Biochemist: The target is an HMA domain-containing protein from Pentapetalae, possibly just one domain of it: MKQKIVMEVSMNSEKCRLKAMKIALVTGVTSVAIEGADRSKVVVIGDGVDSANLAKSLRKKFCCANIETVQSLG

Our starting binder is this nanobody, numbered sequentially rather than by an antibody scheme: QVQLVESGGGSVQAGGSLRLSCAASGSTFLLAAHGWFRQAPGKEREGVAALGRVLDSRYYADSVKGRFTVSLDNAKNTVYLQMNSLKPEDTALYYCAASYVFRVPELNEDDFDYWGQGTQVTVSA

Where is the site?

Structural biologist: It spans the target's helical residues E14, R17, L18, M21 and K22, the strand from T30 to I34, and loop residues L25 and R39. Every structure and binding effect we discuss is predicted, not measured.

Biochemist: The starting nanobody has no reliable pose, so the contacts of its CDR3 residue F102 are unknown. Does F102R weaken binding?

Structural biologist: Yes, it is predicted to. The pose remains uncertain, so contacts can't explain why.

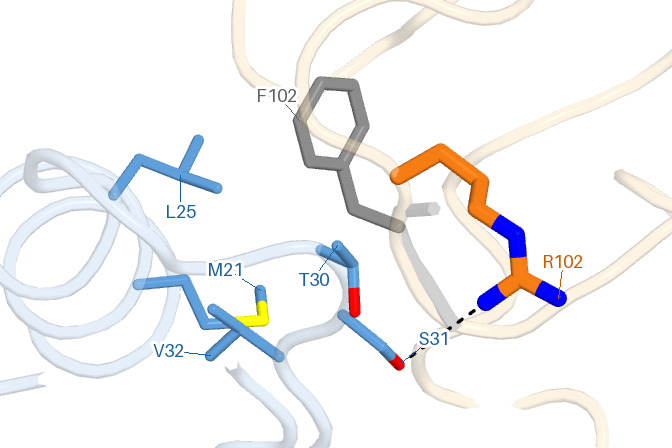
Binder mutation F102R, with the old side chain gray, the new one orange, and target residues including M21, L25 and V32 blue. The close-ups each come from a single predicted structure, whose polar contacts are dashed; only those that persist from model to model count as bonds in the text.

Biochemist: R53, in CDR2, has no known partners either. What's the verdict on R53Y?

Structural biologist: Unfavorable: weaker predicted binding, again without a pose to interpret. We keep the starting sequence.

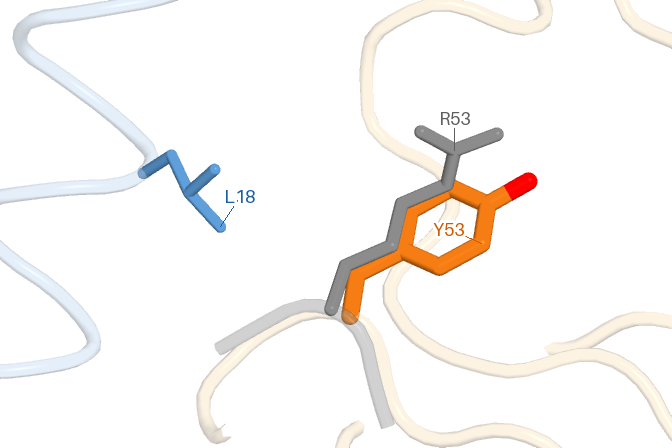
R53Y beside target L18.

Biochemist: V101, in CDR3, is likewise unplaced. Is the V101T candidate predicted to bind more strongly?

Structural biologist: Yes, it is. A credible pose emerges, with T101 against target A33. Threonine is about valine's size but more polar, which may suit the strand's edge. This becomes the parent sequence.

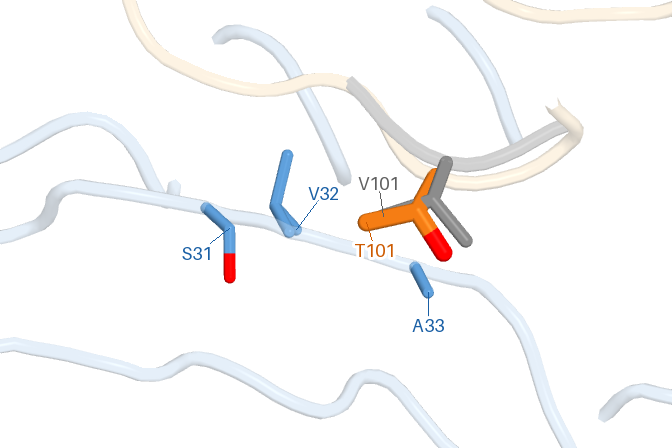
V101T with target S31, V32 and A33.

Biochemist: In that pose, CDR2's L55 rests on target K22 and L25. Does L55F weaken binding?

Structural biologist: Yes, according to the prediction, and the pose becomes uncertain again. The rigid ring may fit poorly where leucine sits.

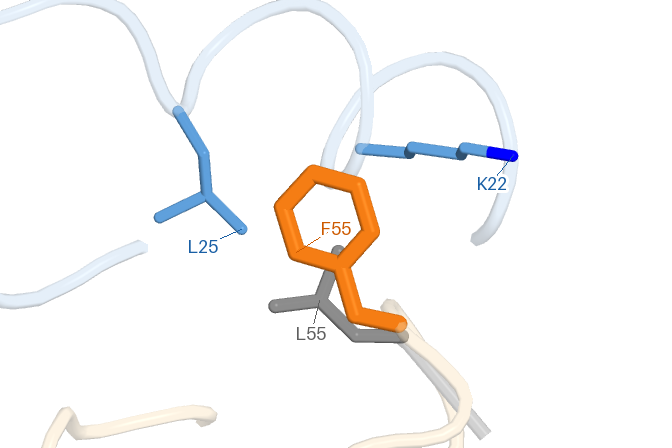
L55F with target K22 and L25.

Biochemist: F29, in CDR1, touches target E14 and R39. What's the verdict on F29L?

Structural biologist: Indifferent: no real change in predicted binding. Leucine touches both residues too, so the ring seems dispensable.

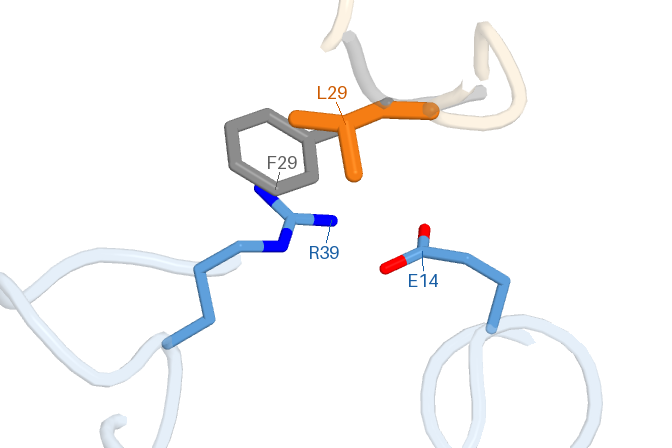
F29L with target E14 and R39.

Biochemist: With F29 still against those two residues, is F29D expected to bind more strongly?

Structural biologist: No, it appears comparable. Aspartate loses target E14 but forms a salt bridge with target R39. Binder L30 gains contacts with target I34 and R39, and binder R53 pairs with target E14. These gains may only offset the lost ring, and F29 stays.

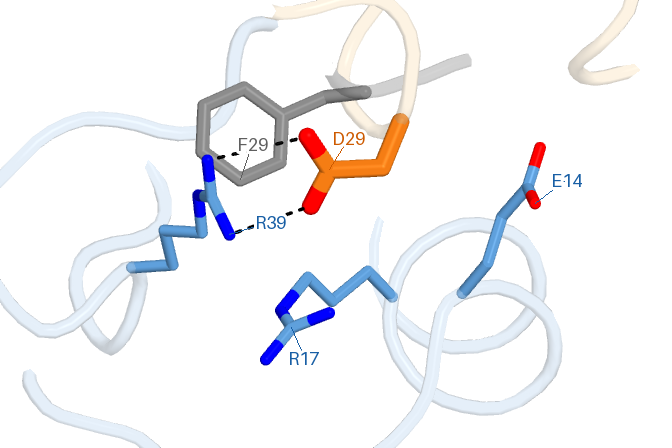
F29D with target E14, R17 and R39.

Biochemist: Does F29S, at that same spot, weaken binding?

Structural biologist: Yes, predicted binding drops, and no dependable pose remains. Serine probably offers neither the packing of leucine or phenylalanine nor the charge pairing of aspartate.

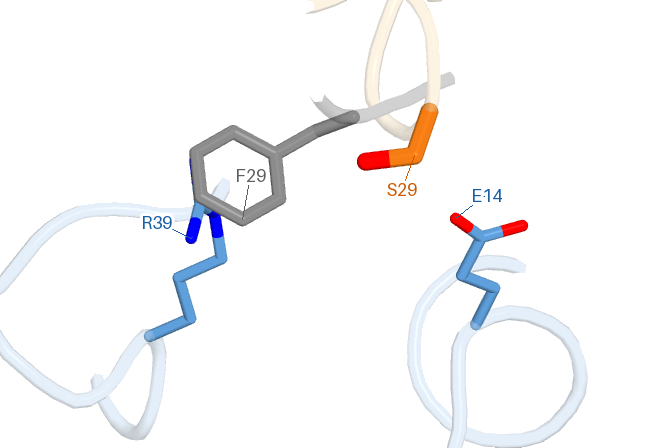
F29S with target E14 and R39.

Biochemist: Binder F102 now lies against target L25 and V32, with a backbone hydrogen bond to the latter. What's the verdict on F102M?

Structural biologist: Unfavorable: weaker computed binding. The backbone bond survives, but both packing contacts go, suggesting that the broad ring covers this hydrophobic patch better than a flexible chain.

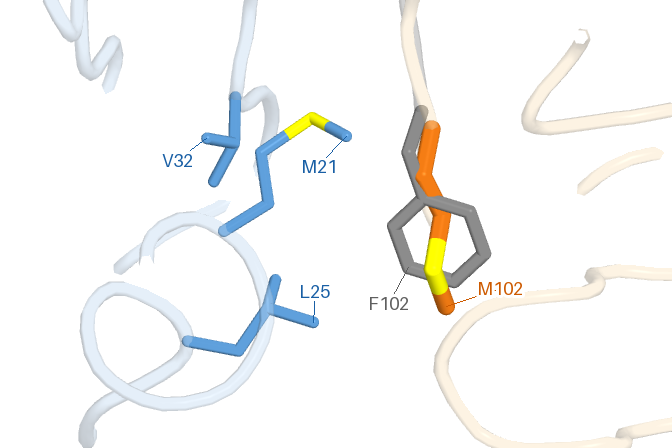
F102M with target M21, L25 and V32.

Biochemist: A32, in CDR1, only grazes target M21. Is A32V predicted to bind more strongly?

Structural biologist: Yes, it appears to. Valine makes fuller contact with M21, probably filling a small gap. Binder F29 and L30 also gain target R17, and L30 reaches target I34. A32V joins the parent sequence.

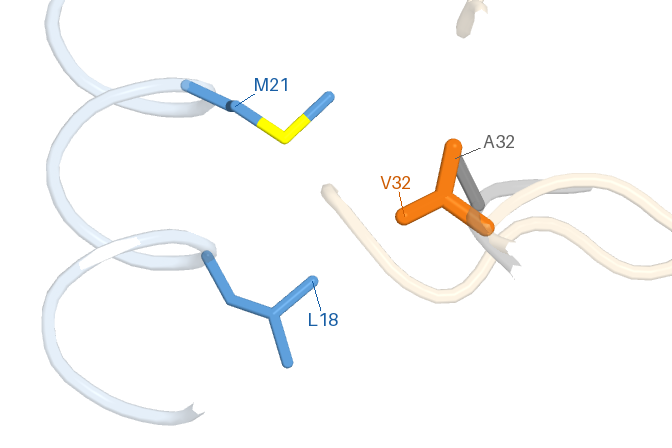
A32V with target L18 and M21.

Biochemist: CDR1's L30 now touches target E14, R17, L18 and I34. Does L30M weaken binding?

Structural biologist: No, it strengthens predicted binding. Methionine keeps the helix contacts and loses I34, so contacts alone don't explain the gain. Perhaps its unbranched chain settles more easily along the helix. We carry it forward.

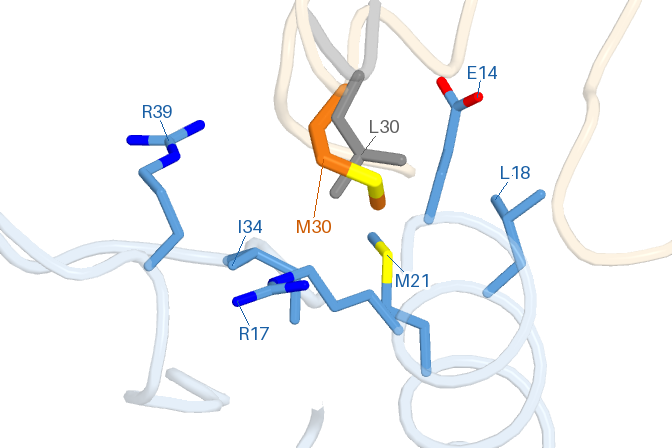
L30M among target residues including E14, R17, L18 and I34.

Biochemist: H34, also in CDR1, makes no consistent contact with the target. What's the verdict on H34L?

Structural biologist: Unfavorable: much weaker predicted binding. Leucine doesn't engage the target either, yet binder F29 loses target R17, binder R53 its salt bridge to target E14, and binder L55 its contact with target K22. The histidine may support the loops from behind.

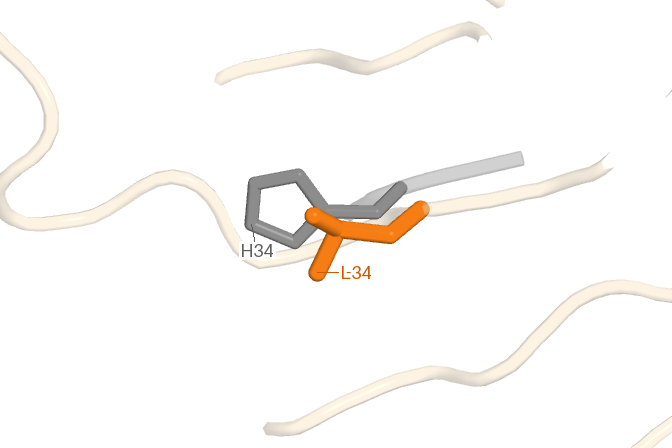
H34L, with no target residue close enough to draw.

Biochemist: The binder's V32 sits against target M21. Is V32Y expected to bind more strongly?

Structural biologist: No, it appears to bind far more weakly. Tyrosine hydrogen-bonds to target E14 and R39 and touches L18, M21 and I34, while binder V54 gains target L25. But binder F29 loses target E14 and R17, and binder M30 loses R17 too. The bulky ring probably makes its contacts by displacing its neighbors.

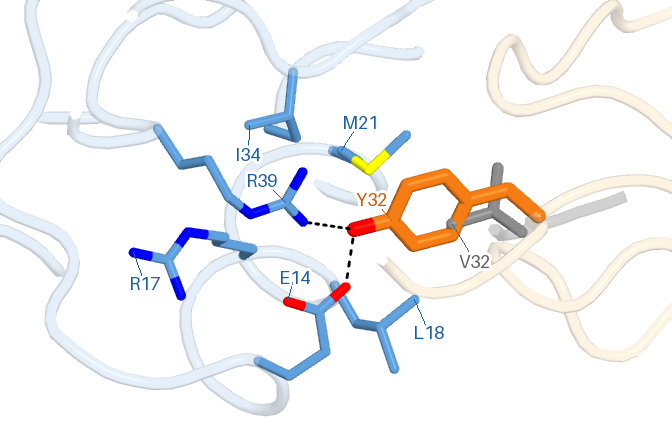
Binder V32Y among target residues including E14, L18, M21, I34 and R39.

Biochemist: R58, in CDR2, has no stable partner on the target. Does R58T weaken binding?

Structural biologist: No, modelled binding looks unaffected. Threonine finds no partner either, so the position probably lies outside the interface. R58 stays.

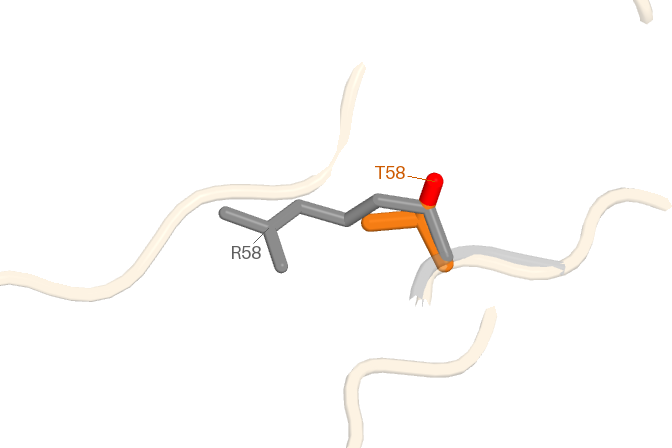
R58T, with no target residue within drawing range.

Biochemist: Binder L55 still meets target K22 and L25. What's the verdict on L55V?

Structural biologist: Unfavorable: binding is predicted to weaken. Valine loses K22 and merely brushes L25, so it is probably too short.

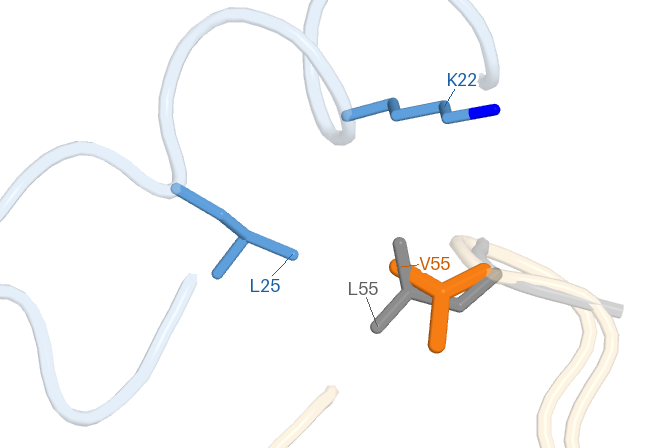
L55V with target K22 and L25.

Biochemist: R103, in CDR3, leans on target S31. Is the R103V candidate predicted to bind more strongly?

Structural biologist: No, it looks comparable. Valine only skims target T30 and S31, suggesting that the arginine's contact contributes little. The parent sequence is unchanged.

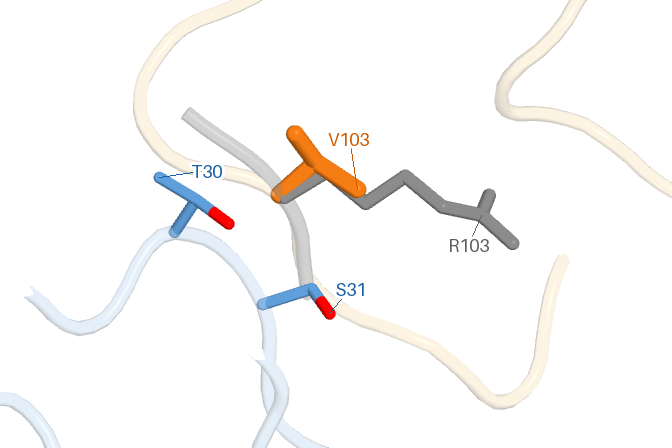
R103V with target T30 and S31.

Biochemist: L55E puts a negative charge where leucine touches target K22 and L25. Does that weaken binding?

Structural biologist: Yes, the predicted loss is large. Glutamate keeps L25 but forms no salt bridge with K22. Binder R53 loses target E14 and L18, binder F29 trades target R17 for K15, and binder V54 gains target L25. Leucine probably uses the lysine's hydrocarbon stem, which would suit a carboxylate poorly.

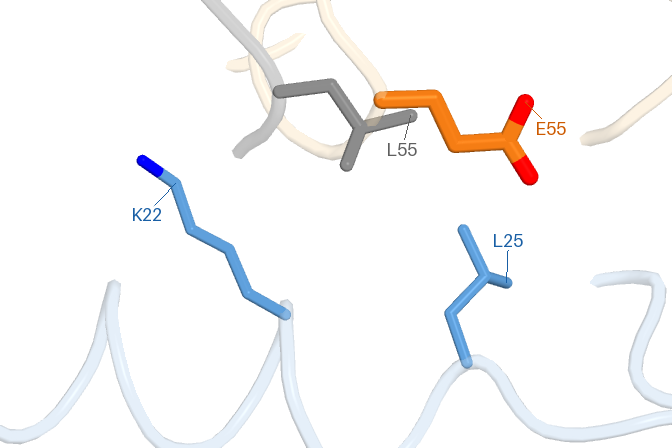
L55E with target K22 and L25.

Biochemist: Binder R53 forms a salt bridge with target E14 and lies against target L18. What's the verdict on R53E?

Structural biologist: Unfavorable: far weaker predicted binding. Both interactions disappear, and the new glutamate sits near E14, where the like charges probably repel.

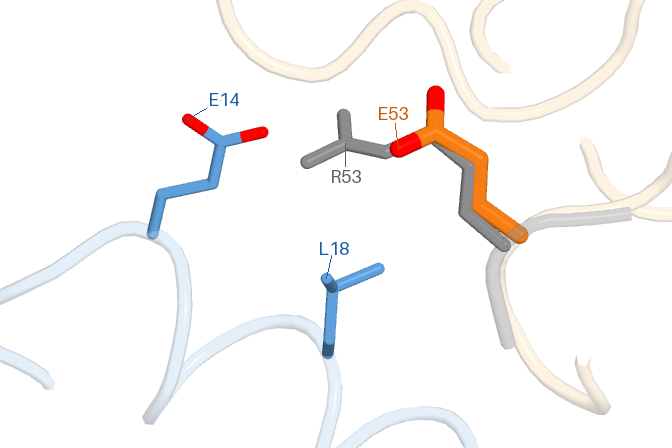
R53E with target E14 and L18.

Biochemist: Which candidate is best overall?

Structural biologist: L30M/A32V/V101T is predicted to bind far more strongly than the start, with moderate confidence in its interface. Its sequence is: QVQLVESGGGSVQAGGSLRLSCAASGSTFMLVAHGWFRQAPGKEREGVAALGRVLDSRYYADSVKGRFTVSLDNAKNTVYLQMNSLKPEDTALYYCAASYTFRVPELNEDDFDYWGQGTQVTVSA

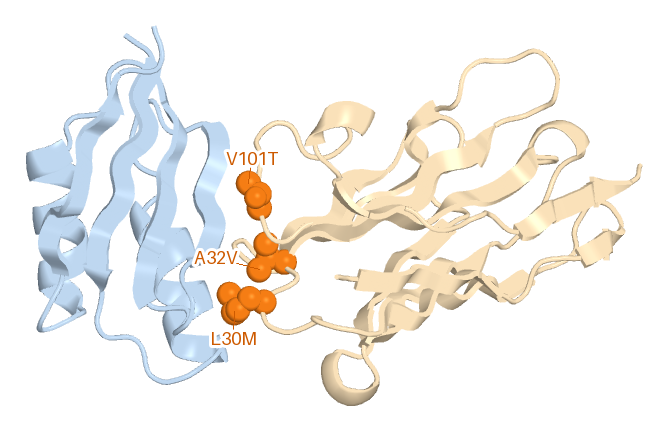
The final complex, with the target pale blue, the binder pale orange, and side chains that differ from the start as orange spheres.

Biochemist: So what does this target want from a binder?

Structural biologist: Along the target's helix, the predictions favor well-fitted hydrophobic side chains: methionine at binder position 30, valine at 32, and leucine at 55, with the untested V54 lying on target M21 and K22. They also favor arginine at 53, opposite target E14. Binder position 29 accepts either hydrophobic packing or an aspartate paired with target R39.

Along the target's strand, they favor threonine at binder position 101 and phenylalanine at 102, with backbone hydrogen bonds from binder F102 and V104 to target V32 and T30, respectively. Binder positions 58 and 103 each tolerate the mutation tried.

In the binder, the predictions argue against serine at 29, tyrosine at 32, glutamate at 53, a shorter, aromatic or acidic residue at 55, and losing the ring at 102. They also favor keeping H34, which seems to matter without steadily touching the target.